# Fitting a nanobody to a TusA family sulfurtransferase

A leucine on a strand beside a helix marked the centre of the site on the target, a sulfurtransferase TusA family protein. The binder was a nanobody of 120 residues. The structures here were modeled and the outcomes computed, so read each binding effect as a prediction.

Target sequence: MGEAGEGHGITHRLDVLGFNCPVPVAKTREALEELANGNVLEVLADDPETLQDMPLLIGRGPHALLEVNKEEGEIRFVIEVKA

Starting nanobody: QVQLVESGGGLVQAGGSLRLSCAASGSIGRIIVMGWYRQAPGKQREVVATSFLGGNTNYADSVKGRFTISRDNDKNTVDLQMNNLKPEDTADYYCRAFEVDYDYDVYNYWGQGTQVTVSS

Folding the sequences together gives this model.
Amino acid sequence: MGEAGEGHGITHRLDVLGFNCPVPVAKTREALEELANGNVLEVLADDPETLQDMPLLIGRGPHALLEVNKEEGEIRFVIEVKA
Amino acid sequence: QVQLVESGGGLVQAGGSLRLSCAASGSIGRIIVMGWYRQAPGKQREVVATSFLGGNTNYADSVKGRFTISRDNDKNTVDLQMNNLKPEDTADYYCRAFEVDYDYDVYNYWGQGTQVTVSS
């Protein structure tokens, strides 16, 4: 894992590059269920449907969506876990 | 390019209420998330409340039951009703939006902030 100072204090990373709907959202949901309050999950995806599906997933739960970025086809979500 | 304009801040006594409003203009895509953040002096900015496209909302534990976020997707506005205010709610409050355009590019916008001061 990278150093905690590279932005929002990332504690965990999930790489779902190359996967299409519904896999990125399903894997993110599973990861969020296993993480503890205060953990910060970075998700890397390249399926553009995640720009709609990920906020929908996060909005159904207690977690905070801290950041959404896209650069060179890579979409980055930063999620703070609130259990 | 989106511009976010906040209003509604001010000075209020503890136990009082304020309603913050944020209007987004200039959007050429879809604003998928709008929300309110706050920053007290000497503290890190924190999420207060978030409204997601599709209608779901969530809140920081410290404000649950006291604050209500509401969003009008047709007007691209988001309001924060703050009831039973406490001195610890004193902060600069910022509106934030995530926009996705037709090319699936993501843009992050912040308002300039509105000050809320809660006196005891």
């Amino acid at each position: 894992m990278g150093e905690a100072g590279e932005g929002h204090g990332i504690t965990h990373r999930l790489d779902v590059l190359g996967f299409n709907c519904p896999v990125p959202v399903a894997k993110t949901r599973e990861a969020l269920e296993e993480l503890a309050n205060g953990n910060v999950l970075e998700v890397l995806a390249d399926d553009p449907e995640t720009l709609q599906d990920m906020p929908l997933l996060i909005g159904r739960g207690p977690h905070a969506l801290l950041e959404v970025n896209k650069e060179e086809g890579e979409i980055r979500f930063v999620i703070e876990v609130k259990a | 390019q989106v511009q976010l304009v906040e209003s509604g801040g001010g000075l209020v006594q503890a136990g009082g209420s304020l309603r913050l409003s944020c209007a987004a203009s200039g959007s050429i895509g879809r604003i998928i998330v709008m929300g309110w953040y706050r920053q007290a002096p000497g503290k890190q900015r924190e999420v207060v409340a978030t409204s997601f496209l599709g209608g779901n909302t969530n809140y920081a534990d410290s404000v649950k039951g006291r604050f209500t976020i509401s969003r009008d997707n047709d007007k691209n506005t988001v309001d924060l009703q703050m009831n039973n205010l406490k001195p610890e709610d004193t902060a600069d409050y910022y509106c934030r939006a995530f926009e996705v355009d037709y090319d699936y590019d993501v843009y992050n916008y912040w308002g300039q902030g509105t000050q809320v001061t809660v006196s005891s």

Numbering is sequential along each chain, with no antibody scheme. At the outset, the binder's CDR2 covered that leucine, target L65, and the helix carrying P55, I58 and G59, while CDR3 followed the target strand from L66 to K70. Each step mutated the template, meaning the best binder so far.

## Step 1: R30K/I32T/F52L/F98L

Against the template, R30K/I32T/F52L/F98L lost heavily on predicted binding. Binder R30 had hydrogen-bonded to target Q52, and both phenylalanines had rested on target L65. The variant could not be placed reliably, so no single mutation could be blamed.

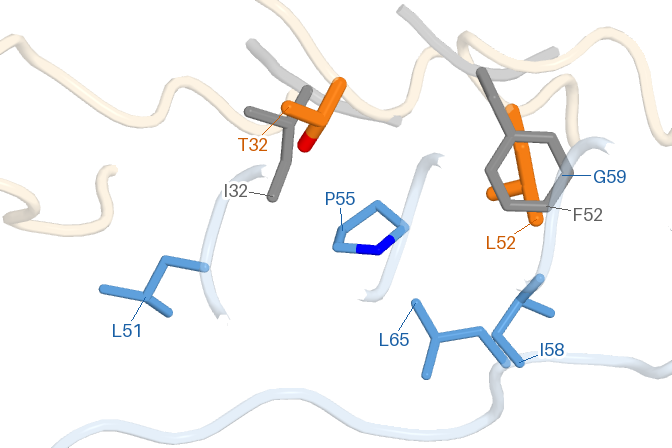
F52L and I32T near target L51, P55 and L65, with old side chains gray, new ones orange and target residues blue. The close-ups each come from a single predicted structure, whose polar contacts are dashed; the discussion ignores those that don't recur across predictions.

## Step 2: F52Y/L53Y

In mutant F52Y/L53Y, predicted binding was roughly preserved. Binder Y52 covered target P55, I58, G59 and L65 as phenylalanine had, and position 53 still only grazed target L56. The hydroxyls apparently added little, and the template stayed.

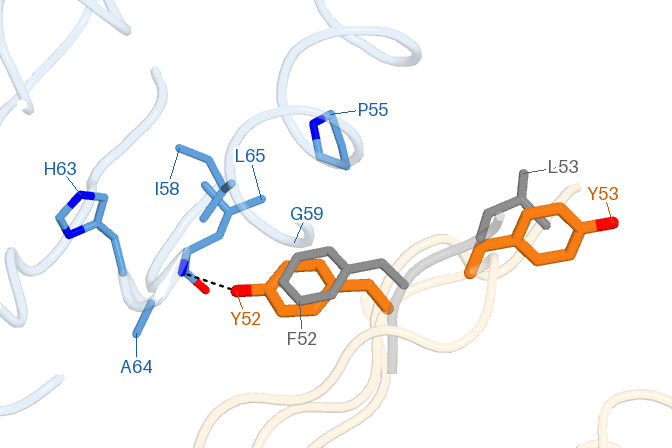
F52Y/L53Y beside target P55, I58, G59 and L65.

## Step 3: I32F/G54A/T57D/R96Q

With I32F/G54A/T57D/R96Q, computed affinity fell far below the template's. Of these binder residues, only R96 had made a firm contact, a hydrogen bond to the target's L66 backbone. Losing it may have mattered, but no dependable pose emerged to check.

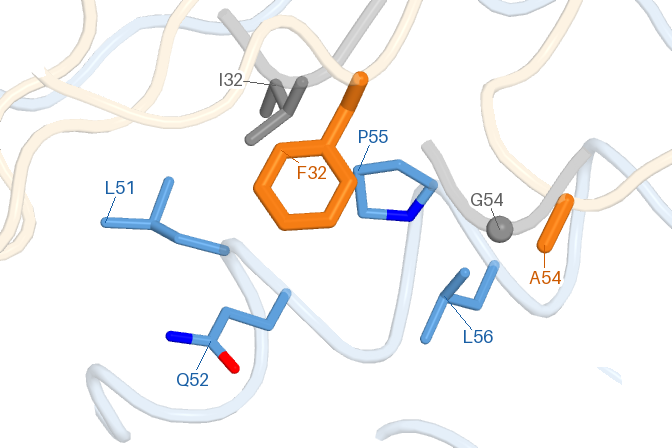
I32F and G54A near target L51, Q52, P55 and L56.

## Step 4: F52L

Versus the template, F52L was predicted to be the stronger binder. The smaller side chain kept target I58 and L65 but released P55 and G59, and the nanobody shifted. Binder V33 now met target L65, binder N56 bonded to the target's G61 backbone, and binder N58 reached target A64. Binder R30 lost its hydrogen bond and F98 some packing. Leucine plausibly let CDR2 settle more favorably, and this variant became the template.

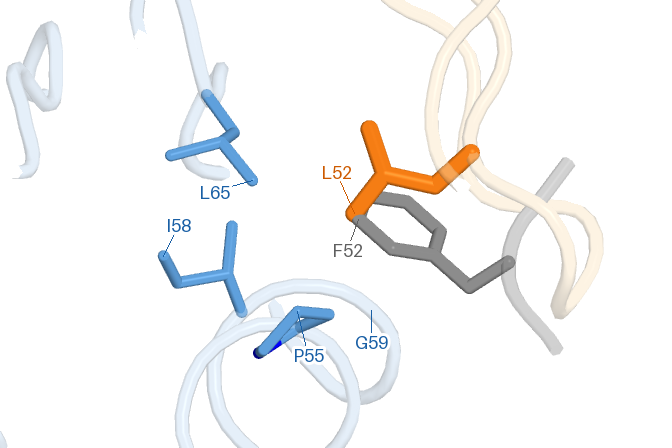
F52L among target P55, I58, G59 and L65.

## Step 5: R96K

R96K was predicted to render the binder far less potent. The arginine had formed a salt bridge with target E67; the lysine variant found no reliable placement. Since the charge was conserved, arginine's reach and forked hydrogen-bonding group probably mattered.

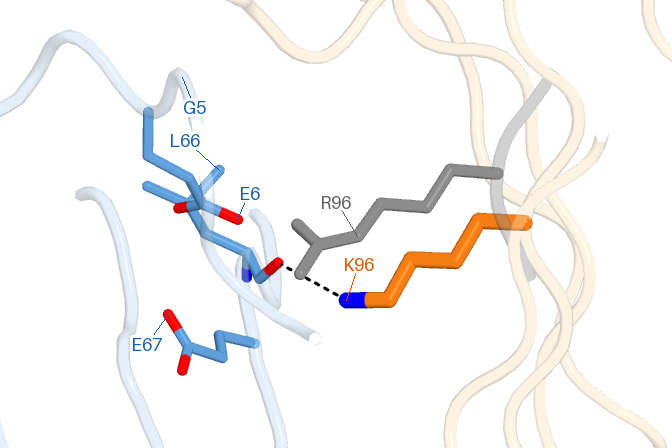
R96K near target L66 and E67.

## Step 6: V33M/N58R/Y59D/D103Y

As a variant of the template, V33M/N58R/Y59D/D103Y was a much weaker binder in the model. Binder V33 had touched target L65, while binder N58 and Y59 had hydrogen-bonded to target H63 and K82. Bulkier residues may have crowded this region, though the new pose was uncertain.

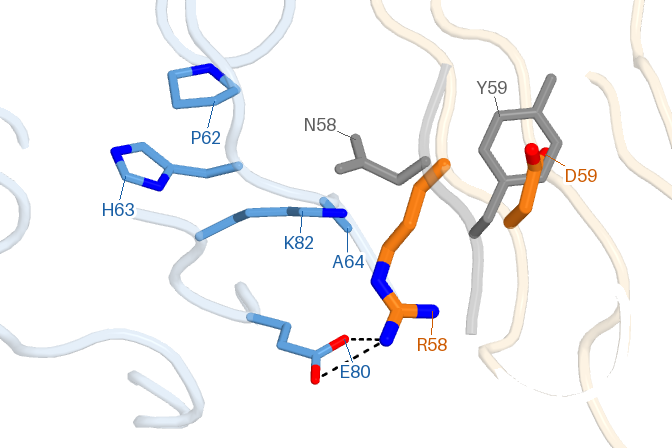
N58R and Y59D near target H63, A64 and K82.

## Step 7: N58W

Against the template, N58W lost on predicted binding. Tryptophan spread over target P62, H63, A64 and K82, moving its backbone hydrogen bond from H63 to P62. Despite some gains elsewhere, binder V33, N56 and Y59 each lost a contact, suggesting that the ring displaced its neighbors.

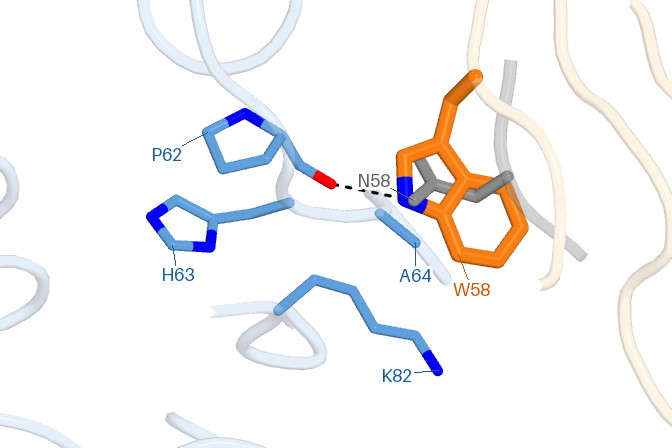
N58W against target P62, H63, A64 and K82.

## Step 8: I32H/N58Q

In mutant I32H/N58Q, modeled binding was sharply diminished, with no trustworthy pose. Glutamine's extra carbon may have spoiled the bond to the target's H63 backbone. Replacing binder I32, which had brushed target P55 and V68, could also have contributed.

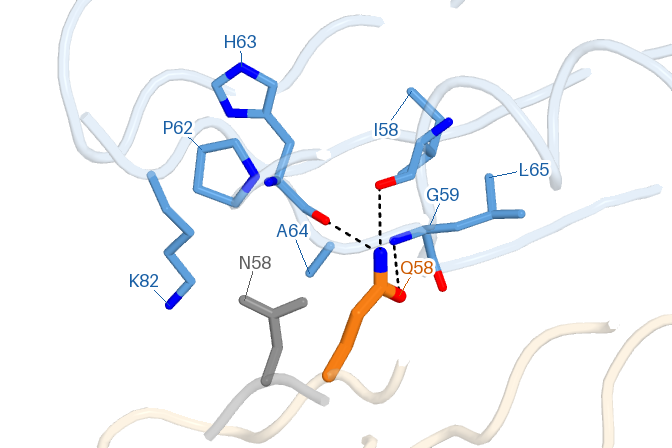
N58Q near target H63, A64 and K82.

## Step 9: L52F/N58K/F98I/D103N

With L52F/N58K/F98I/D103N, predicted affinity dropped below the template's. Binder F52 regained target P55 and G59, binder K58 bonded to the backbone of target I58 and G61, and binder I98 met target V68. The pose shifted and binder V33 left target L65, resembling a reversal of step 4.

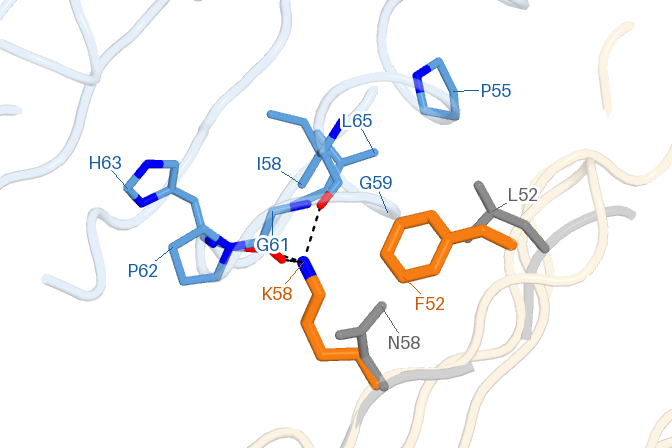
N58K and L52F near target I58, G61 and L65, with the old binder laid onto the new pose.

## Step 10: G29S/L52F/N56Y/N58K

Versus the template, G29S/L52F/N56Y/N58K was predicted to be much the weaker binder. It removed both asparagines that had held the target backbone at G61 and H63. That was a plausible cause, but the variant gave no credible pose.

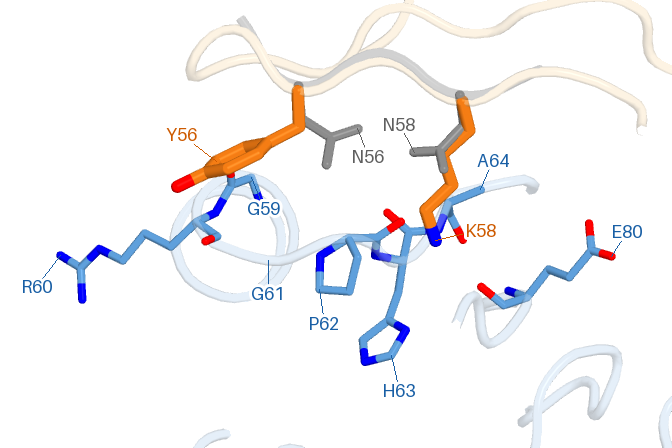
N58K and N56Y near target G59, G61 and H63, with the variant laid onto the earlier design's pose.

## Step 11: F98I/D105N

F98I/D105N was predicted to make the binder more potent. Binder F98 had lain against target L66 and E67, whereas I98 nestled against target V68. Binder N105 gave up the aspartate's salt bridge to target K70. A better fit of branched isoleucine along the strand may have outweighed that loss. Both mutations entered the template.

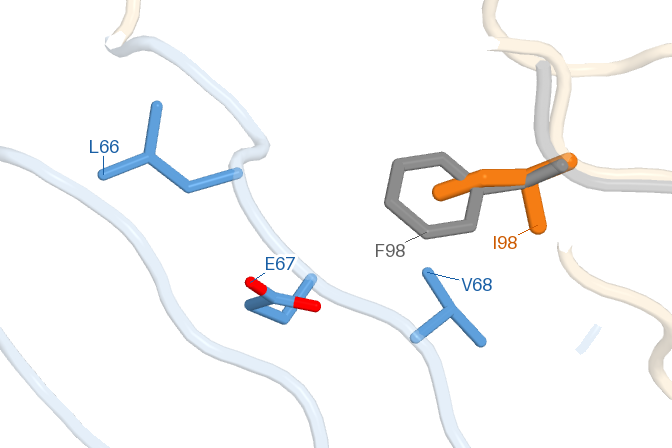
F98I beside target L66, E67 and V68.

## Step 12: L53F

As a variant of the template, L53F was about equally effective in predicted binding. Neither side chain touched the target consistently, which probably explained the tie. The template was unchanged.

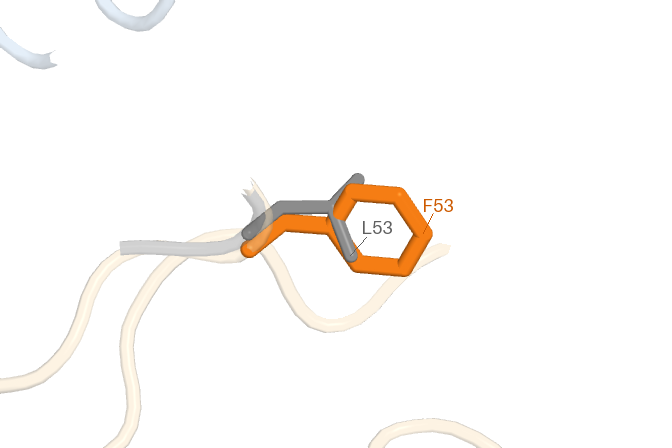
L53F, with no target residue close enough to draw.

## Step 13: G29F/L53F/G54D/Y102D

Against the template, G29F/L53F/G54D/Y102D won on predicted binding, and all four mutations were carried forward. None of these positions held a lasting target contact before or after, so direct contacts did not explain the gain. The effect may have been indirect: binder N56 gained a backbone-to-backbone hydrogen bond with target G59, and binder N58 settled against target K82.

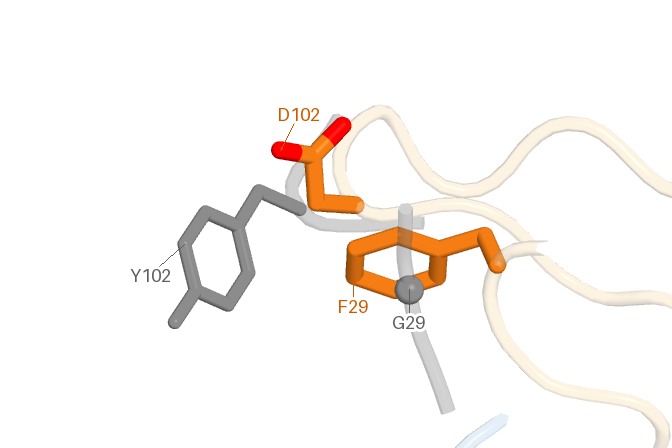
G29F and Y102D, with no target residue within drawing range.

## Step 14: I98F

In mutant I98F, computed binding was greatly diminished. Isoleucine had by now been touching target E67 and V68; phenylalanine kept only V68. This lone reversal suggested that shape mattered more than hydrophobic bulk here, and supported a role for isoleucine in step 11.

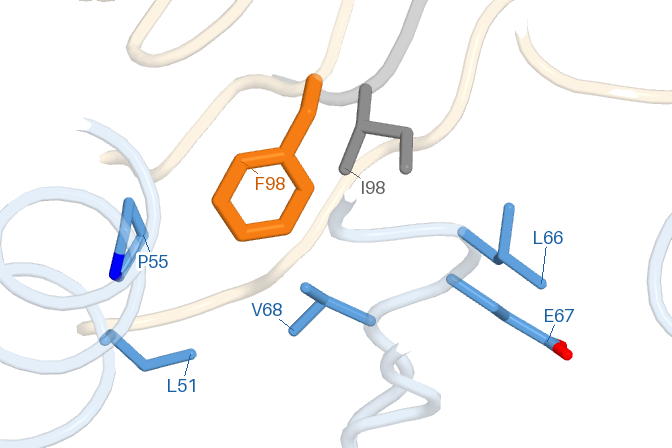
I98F near target L66, E67 and V68.

## Step 15: I32T/N56L

With I32T/N56L, expected affinity fell steeply and the pose became unreliable. Binder N56 had bonded to the backbone of target I58, G61 and H63, which leucine's hydrocarbon side chain cannot do. That seemed the likelier cause, although the peripheral I32T was never tested alone.

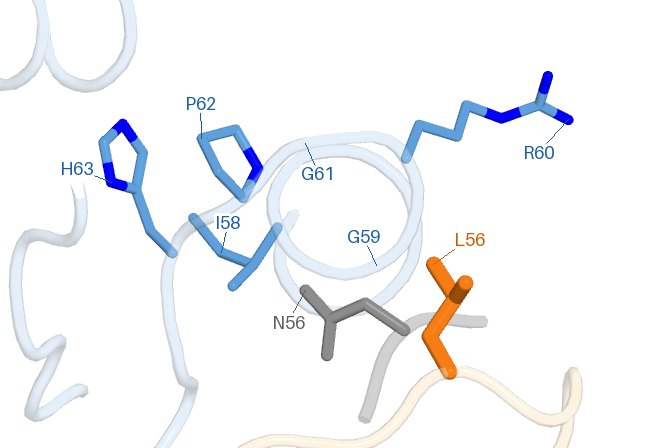
N56L near target I58, G59, G61 and H63.

## Step 16: L52Y/G55Y/D103Q/Y104N

Versus the template, L52Y/G55Y/D103Q/Y104N was modeled as the weaker binder. Binder Y52 added a hydrogen bond to the target's L65 backbone, and binder N104 kept tyrosine's contacts. However, the nanobody shifted, costing its V33 the packing on L65 and its N56 some backbone bonds. The ring at 52 may again have unseated CDR2.

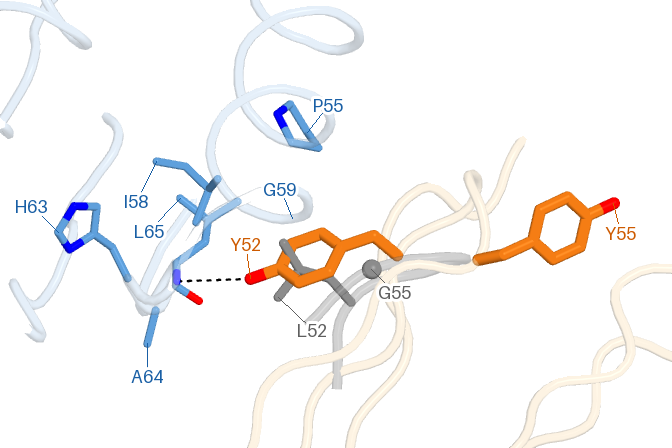
L52Y and G55Y near target P55, G59 and L65.

## Step 17: I98V/Y104F

I98V/Y104F was predicted to leave the binder far less potent. Binder F104 preserved the contacts with target P48, L51 and K70, but the shorter V98 no longer reached target E67. Binder R96 also lost its salt bridge, and binder V33 and N58 lost packing. These small trims may have loosened the wider interface, though their effects could not be separated.

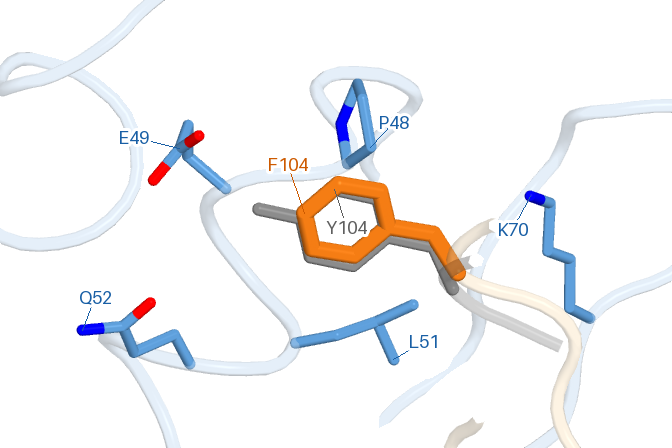
Y104F beside target P48, L51 and K70.

## Step 18: N58K

As a variant of the template, N58K was a far weaker binder by prediction. Lysine bonded to the backbone of target I58, G61 and H63, and binder D61 gained a salt bridge with target K82. Meanwhile binder N56 lost its bonds to target I58, G59 and G61. Lysine apparently competed with its neighbor, so new contacts brought no net benefit.

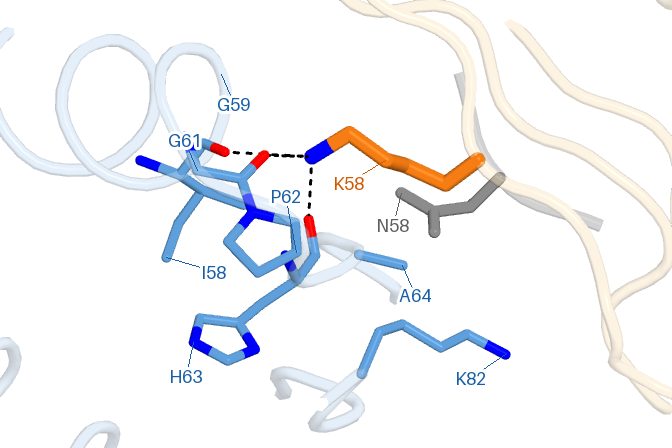
N58K among target I58, G61, H63 and K82.

## Step 19: L52F/R96N

Against the template, L52F/R96N lost on predicted binding. Binder N96 kept neither arginine's hydrogen bond to target L66 nor its salt bridge with E67. Binder F52 returned to target P55 and G59, the pose moved, and binder V33 and N56 lost contacts. Either mutation could have been responsible.

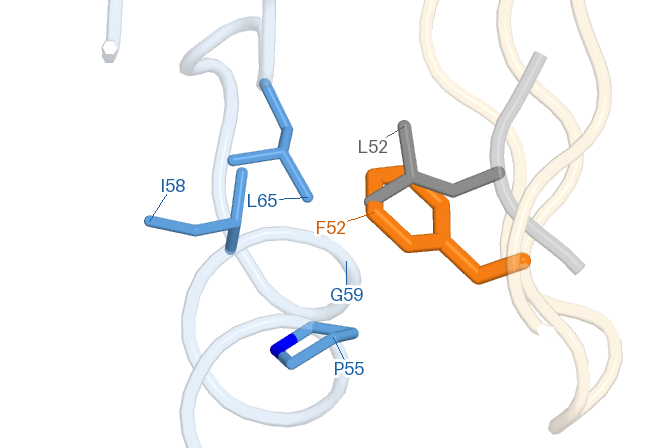
L52F against target P55, I58, G59 and L65.

## What this target wants

The best design came from step 13 and carried G29F/F52L/L53F/G54D/F98I/Y102D/D105N. Its predicted binding was far better than the starting nanobody's, and its interface was modeled with confidence.

Final sequence: QVQLVESGGGLVQAGGSLRLSCAASGSIFRIIVMGWYRQAPGKQREVVATSLFDGNTNYADSVKGRFTISRDNDKNTVDLQMNNLKPEDTADYYCRAIEVDDDYNVYNYWGQGTQVTVSS

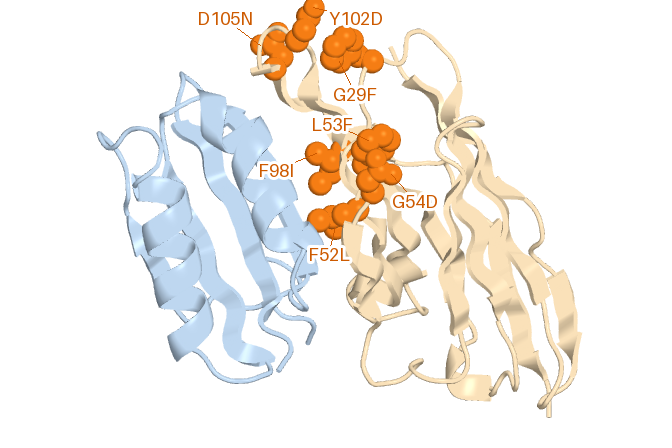
The final complex, with the target pale blue, the binder pale orange and side chains that differ from the start as orange spheres.

In CDR2, the predictions favored a compact leucine at binder position 52 against target I58 and L65, with V33 from the binder's CDR1 packing alongside. They also favored short polar asparagines at binder 56 and 58, bonding to exposed backbone where the target's helix ended in a loop.

In CDR3, they favored arginine at 96 for target L66 and E67, and isoleucine at 98 against target E67 and V68. Binder V100, Y104 and V106 covered target L51, while hydrogen bonds from binder Y104 and N108 reached target K70 and V68; none of these four was tested alone.

The predictions argued against aromatic rings at binder 52 or 98, longer side chains at 58, and replacing N56 or R96. Extra contacts tended not to pay when they came at a neighbor's expense.